Editing a nanobody against a bacterial Nudix hydrolase domain

The surface covered by the binder was a patch of strands, loops and a little helix on a bacterial Nudix hydrolase domain-containing protein. The binder was a 117-residue nanobody, and edits were tried in turn on the best version so far, the working design. All structures and changes in binding came from computation, not from experiment. Residues are numbered sequentially along each chain, without an antibody numbering scheme.

Target: MAHITRGEAEDRLATWSRREIDNSDGRLRASAVAITVIHRAGVPGIWVLKRPASMRNHAAQFALPGGRLDPGETARGAALRELDEELGIALGDDAVVGVLDDYETRSGYLMTPIVCWVDGDPEITPNPDEVQNVFFVTFNDLAAAPRFISIAESDRPVIQLPIANSLVHAPTAAVIYQFAQVVLAGLKTRVYDLEQPVFAWK

Starting nanobody: QVQLQESGGGLVQAGGSLRLSCKASGISVSRASTTWYRQAPGKERELVALIDQEGITFTVDSVKGRFTISRDNVQNTVYLEMNNLKPEDTAVYYCNAQPNNQAPDYWGQGTQVTVSS

A model of the two together, with the target as the first chain:
Amino acid sequence: MAHITRGEAEDRLATWSRREIDNSDGRLRASAVAITVIHRAGVPGIWVLKRPASMRNHAAQFALPGGRLDPGETARGAALRELDEELGIALGDDAVVGVLDDYETRSGYLMTPIVCWVDGDPEITPNPDEVQNVFFVTFNDLAAAPRFISIAESDRPVIQLPIANSLVHAPTAAVIYQFAQVVLAGLKTRVYDLEQPVFAWK
Amino acid sequence: QVQLQESGGGLVQAGGSLRLSCKASGISVSRASTTWYRQAPGKERELVALIDQEGITFTVDSVKGRFTISRDNVQNTVYLEMNNLKPEDTAVYYCNAQPNNQAPDYWGQGTQVTVSS
């Protein structure tokens, strides 16, 4: 059980030497996601989204709030903007407690995870164009060990994280796993070498 | 109108076996993601096993090799077969089903499993 306070999370993230991918040449499409900690009836957890069943395959349906950066936008700004657009949660810079490692997706995205901390349970208004369903994944849910499997197409292990009533895969699972390991458990886990399932490479 | 009804719990001695059932009505288990959770006294609810919409299964390390989740689409039921039970498996076991992208998930009322030493 992770009984971490905001202050403890801030301390761990302040000393975290995050892996930053150099994208000065613009070869990757920059994006940001928000790991948004909230407290529901005293129980801490994060919001995880299920995207509408559109032209995307089913395994790509789970996501953190987030999206591509607008021109001139910072990753922090993008994460906060997308959180507001997708869930109706408007946070200022003072809610941000840190940044975790960049993750390069097979589809050519650079994904920067921004950790936000809210002491309460702000009302959400999910945007049905972006969000089909929301899941409150508690810190206790995040304590379950993921499954790591091998696939013929890659030397990198594929992560399967048992949250949101599903097996969630990278990139989302990798980012959430690092949050659980580094912020909640105080470990030094890196996730850049975790693989996406083949159906998610495009 | 959606209902999940757990059954099959009870008192069993350590080393024994039970099979829990989660019978669904108002939804089809073949199109749903189903998860078994348990909650021991004084502890938070924890995931035990899941079976996703495609039939892929997962069990947590503490029960790996002892518990098996399966689905019977004809009976519209998800099972948790529990073998080599230990006192630490004592808990109320709940099933949870998420039927599709458009619907909320649903919970059963739980079934007690008590493993005596």

1. The first edit was T35→F in CDR1, exchanging a small hydroxyl side chain for an aromatic ring. The starting design had no reliable placement on the target, so T35 had no known partner. Predicted affinity decreased. The variant could not be placed reliably either, leaving no contacts to explain the result, and T35 stayed.

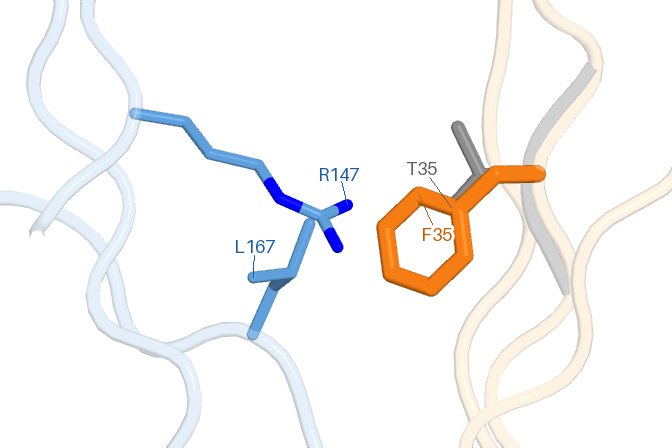
T35→F is shown with the old side chain in gray, the new one in orange and target residues R147 and L167 in blue. Throughout, dashed lines are the polar contacts of just the one model drawn; some don't hold up in repeat predictions, and the text doesn't count them.

2. L50→Q + Q98→F made a CDR2 position polar and a CDR3 position aromatic; neither old residue had an established contact. The pair lowered predicted affinity and was dropped. The binding position remained uncertain, and the effects of the two edits could not be separated.

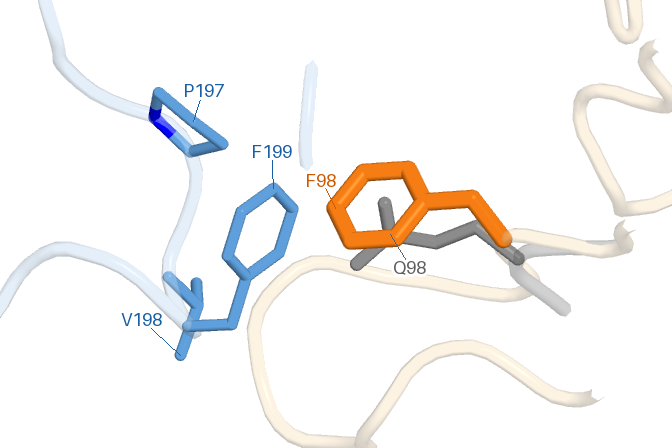
Q98→F is shown with target residues P197, V198 and F199.

3. I56→D put a carboxylate in place of a CDR2 isoleucine whose contacts were likewise unknown. Predicted affinity increased, and this became the working design. The nanobody now had a credible pose, with CDR2 against target P162 and L167 and CDR3 reaching target N133 and N165. D56 itself only grazed target L167, so its contacts did not account for the gain.

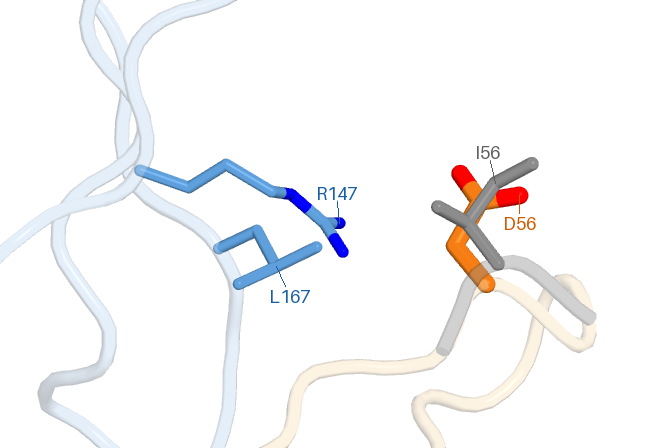
I56→D is shown with target residues R147 and L167.

4. L50→Y + F58→R changed two hydrophobic CDR2 residues. Both had rested on target P162 and L167, and F58 also lay against target R147. There was a large decrease in predicted affinity, and the pair was discarded. The pose was no longer well defined. Tyrosine may have crowded the nonpolar patch, or arginine may have been repelled by target R147.

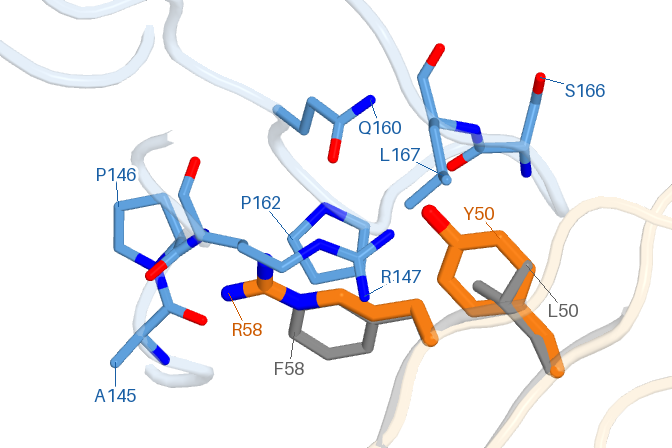
L50→Y + F58→R is shown with target residues including R147, P162 and L167.

5. S33→I replaced a CDR1 serine that lay against target N165 and hydrogen-bonded to its backbone. Predicted affinity fell sharply, so serine was retained. No dependable pose remained. Isoleucine has no hydroxyl and branches close to the main chain, and its bulk may have been too much for so close an approach.

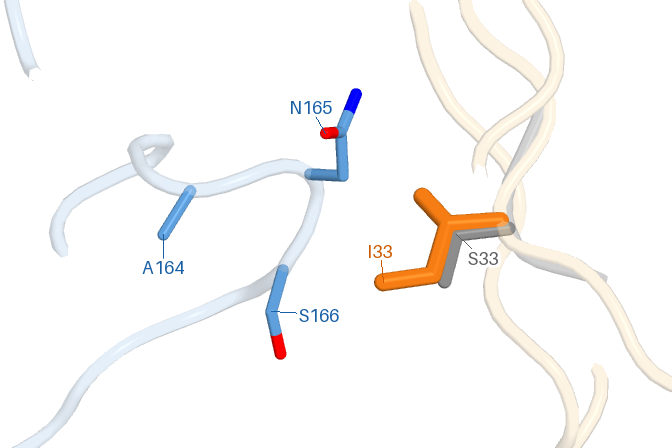
S33→I is shown with target residues A164, N165 and S166.

6. F58→L + N96→E altered the ring lying on target R147, P162 and L167, along with a CDR3 asparagine hydrogen-bonded to target N165. A steep decrease in predicted affinity ruled the pair out. The complex became uncertain. Leucine lacks a flat face to lay against arginine and proline, while glutamate is longer than asparagine, charged and unable to donate a side-chain hydrogen bond. Either change could have been responsible.

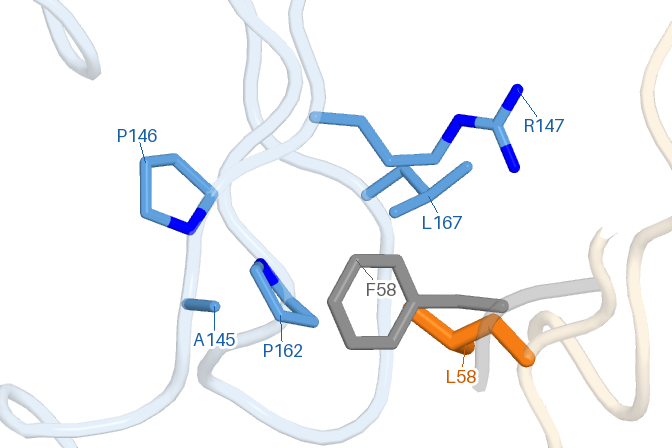
F58→L is shown with target residues including R147, P162 and L167.

7. A103→P changed a CDR3 alanine that only brushed target N133. Predicted affinity decreased, and alanine stayed. The proline made a similarly faint contact with target V134. Such marginal contacts explained little, but proline restricts the main chain and removes its NH group, which may have disfavored the loop's bound shape.

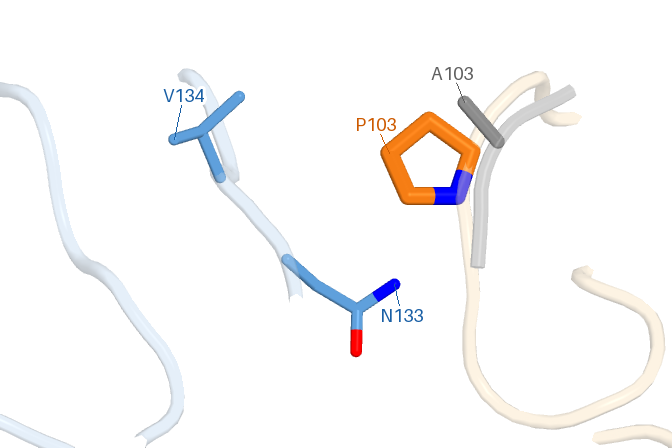
A103→P is shown with target residues N133 and V134.

8. L50→I + F58→N returned to the CDR2 residues covering target P162 and L167, with F58 also meeting target R147. The variant showed a large decrease in predicted affinity and was set aside. It had no settled pose. A small amide would probably cover this patch poorly, although the shifted branch point of isoleucine could also have spoiled the fit.

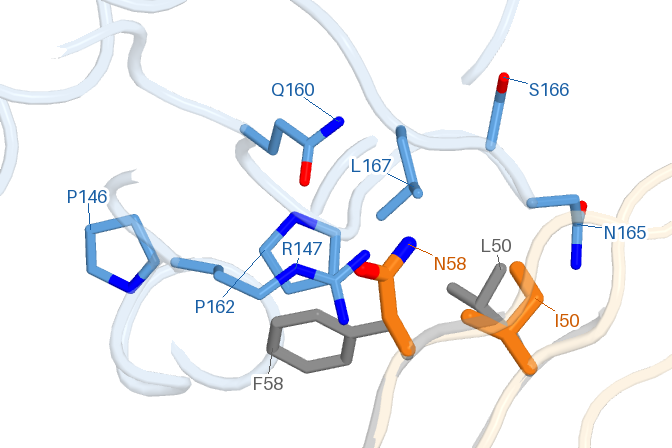
L50→I + F58→N is shown with target residues including R147, P162, N165 and L167.

9. F58→Q + N101→W paired another replacement of that ring with an edit in CDR3, where the backbone of N101 hydrogen-bonded to target N133. Predicted affinity dropped steeply, and neither edit was kept. Again the nanobody could not be placed with confidence. Tryptophan may have been too large for the loop. Every variant lacking F58 had fared badly, suggesting that the ring mattered, although each had carried a second edit.

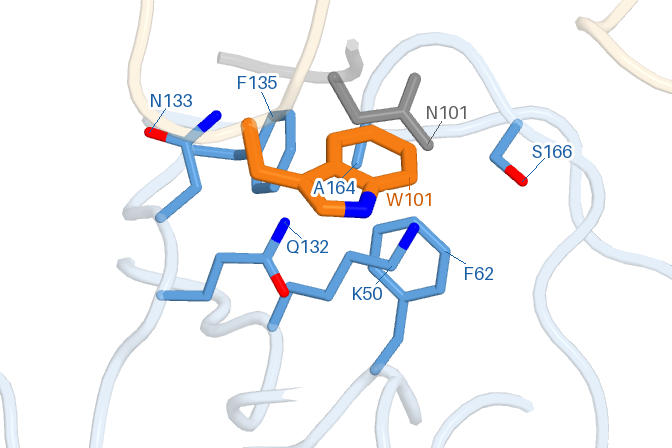
N101→W is shown with target residues including K50, Q132, N133 and F135.

10. D52→N neutralized a CDR2 aspartate that had no persistent contact with the target, while preserving its size. The result was a large decrease in predicted affinity, and D52 remained. The pose became unreliable, which direct contacts could not explain. The negative charge may have helped to organize the loop or to attract the target from a distance.

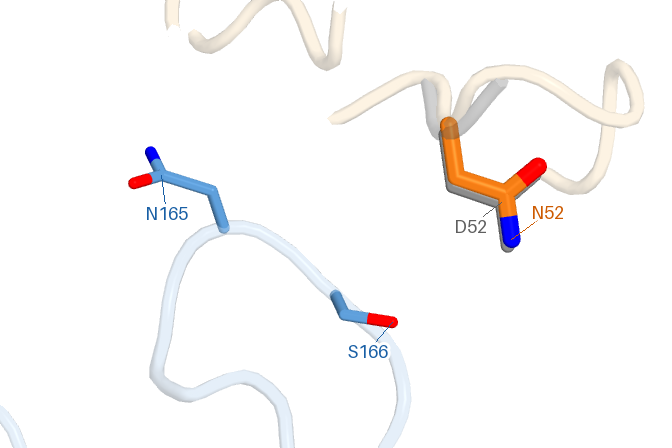
D52→N is shown with target residues N165 and S166.

11. S33→G + N101→G removed two side chains. S33 had hydrogen-bonded to the backbone of target N165, and N101 had bonded through its own backbone to target N133. Predicted affinity increased greatly, and both glycines entered the working design. Each barely reached its former partner, but the pose shifted. Binder Y37 gained a hydrogen bond to target D141, binder L50 met target N165, and binder D52 met target S166, while binder Q98 lost its packing against target N165. Less bulk or more flexibility probably let the nanobody settle differently. Neither edit could be credited alone, though the result fitted the idea that position 33 had little room.

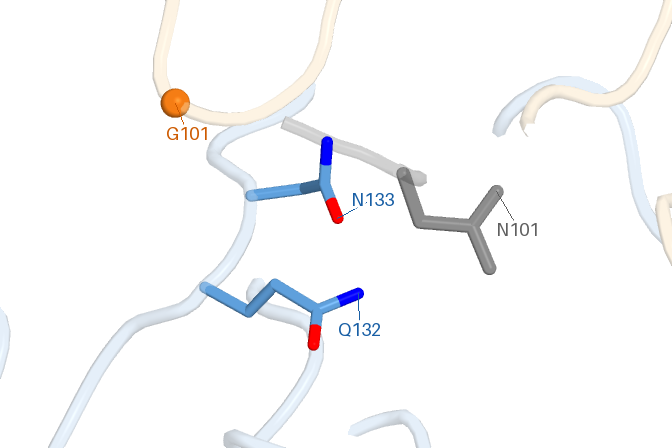
N101→G is shown with target residues Q132 and N133.

12. D56→Y exchanged the CDR2 aspartate at the fringe of target L167 for a large aromatic residue. Predicted affinity was essentially unchanged, and the working design kept D56. Tyrosine also only skimmed target L167. The position appeared peripheral, with no particular need for a negative charge, and the earlier benefit of replacing isoleucine remained unexplained.

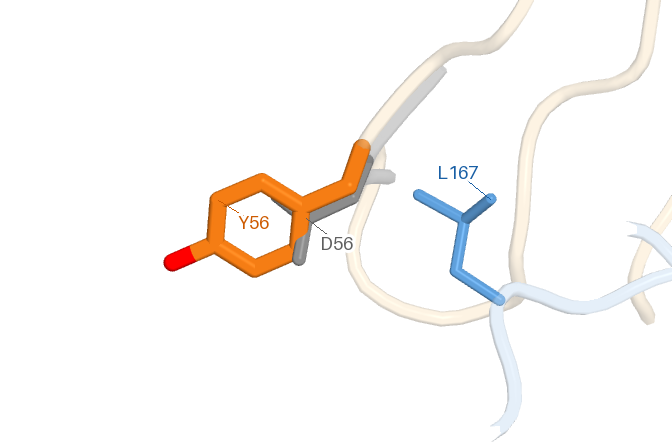
D56→Y is shown with target residue L167.

13. D52→E + G101→T lengthened the acidic residue resting on target S166 and added a small side chain where glycine had lightly contacted target N133. An increase in predicted affinity carried both edits forward. E52 lay against target S166 and L167 and hydrogen-bonded to the backbone of L167. The backbones of binder T101 and A103 bonded to target N133, and those of binder N100 and Q102 to target Q132, while a bond between binder Q53 and target K50 was lost. Glutamate plausibly added reach while keeping the charge, and threonine may have steadied CDR3, but their shares were not isolated.

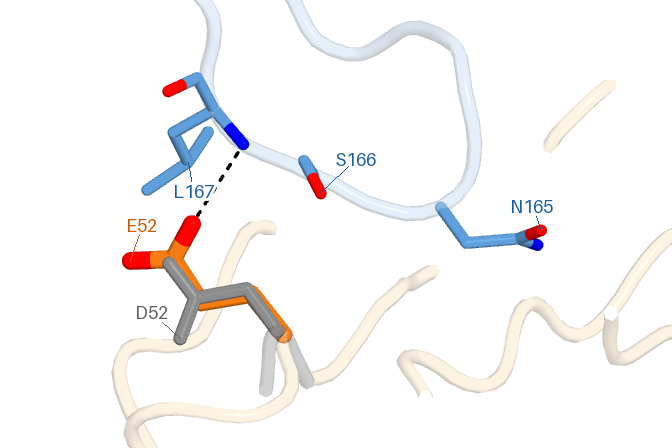
D52→E is shown with target residues N165, S166 and L167.

14. Q98→M replaced a CDR3 glutamine that hydrogen-bonded to the backbone of target V134 and lay against target F135. Predicted affinity went down, so glutamine was retained. Methionine made only a glancing contact with target N165. Binder P99 gained packing on target N133 and F135 but lost its backbone bond to N133. Farther away, binder E52 gained a bond to target S166, while binder Y37 lost its bond to target D141 and binder L50 its packing on target N165. The glutamine amide had probably anchored the loop in a way that a nonpolar chain of similar length could not.

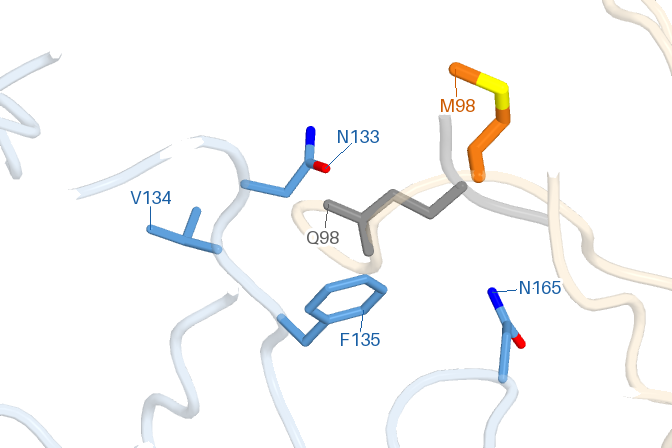
Q98→M is shown with target residues N133, V134, F135 and N165.

15. N100→P + Q102→S changed two CDR3 residues whose backbones bonded to target Q132. N100 also hydrogen-bonded to target K50, and Q102 lay against target P126 and bonded to the backbone of target V131. Predicted affinity held about level, and the working design stood. Both backbone bonds to target Q132 survived, whereas the side-chain contacts and the bond from binder T101 to target N133 disappeared. This stretch seemed to depend more on its main chain than on these side chains, unless the edits offset each other.

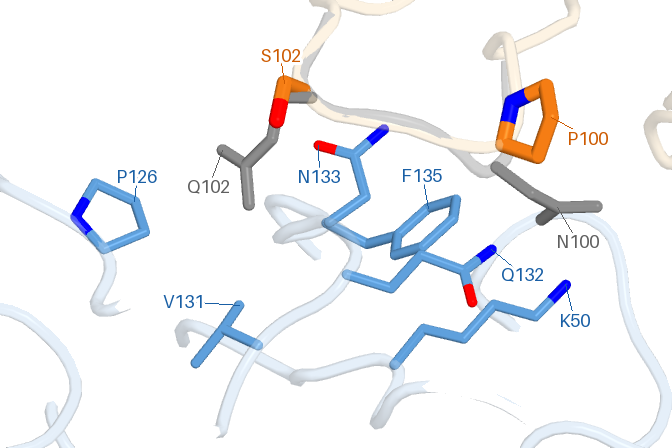
N100→P + Q102→S is shown with target residues including K50, P126, V131 and Q132.

16. L50→R + A103→M replaced the leucine nestled among target P162, N165, S166 and L167, and the alanine whose backbone bonded to target N133. Predicted affinity decreased markedly, and the pair was rejected. No trustworthy pose was left. A long, charged side chain probably suited the leucine's close, partly nonpolar surroundings poorly, though methionine may also have disturbed CDR3.

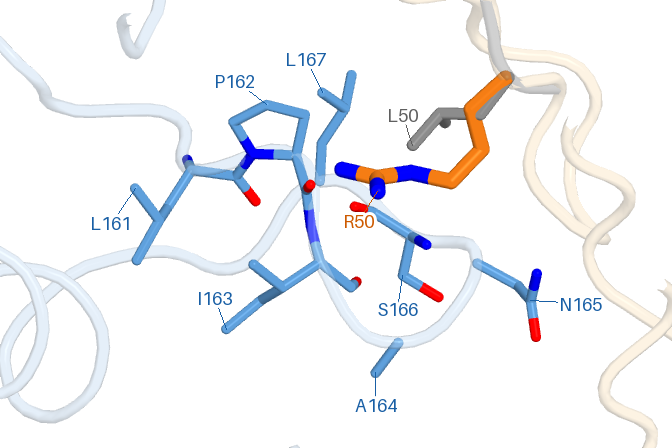
L50→R is shown with target residues including P162, N165, S166 and L167.

The best design overall was the one from step 13, carrying S33→G + D52→E + I56→D + N101→T. It had a confidently modelled interface and far higher predicted affinity than the start.

Final nanobody: QVQLQESGGGLVQAGGSLRLSCKASGISVSRAGTTWYRQAPGKERELVALIEQEGDTFTVDSVKGRFTISRDNVQNTVYLEMNNLKPEDTAVYYCNAQPNTQAPDYWGQGTQVTVSS

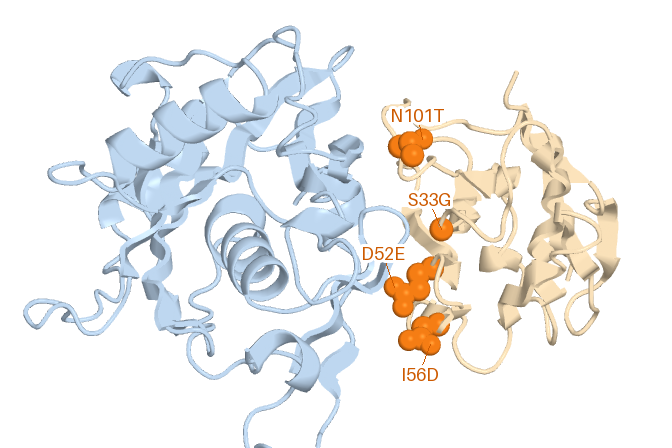
The whole final complex is shown with the target in pale blue, the binder in pale orange and the side chains that differ from the start as orange spheres.

The predictions favored a binder that covered target P162 and L167 with nonpolar side chains: L50 and F58, joined on P162 by framework L47. Binder F58 also lay against target R147, which bonded to the backbone of binder T57. Every replacement at 50 or 58 lowered predicted affinity, though always alongside another edit. Beside this patch, an acid was favored at binder position 52, with glutamate reaching the backbone of target L167, and a very small residue at 33.

Polar groups held the rest of the modelled interface. Binder T35 and N96 hydrogen-bonded to target N165, and framework Y37 and E44 to target D141 and N140, respectively. CDR3 used the amide of Q98 to grip the backbone of target V134, and its own main chain from 99 to 103 to engage target Q132 and N133, with glycine or threonine at 101 in the improved designs. Binder positions 56, 100 and 102 tolerated some change. The predictions argued against bulk at 33, a neutral amide at 52, methionine at 98, proline at 103 and, less certainly, isoleucine at 56 or any departure from the leucine at 50 and phenylalanine at 58.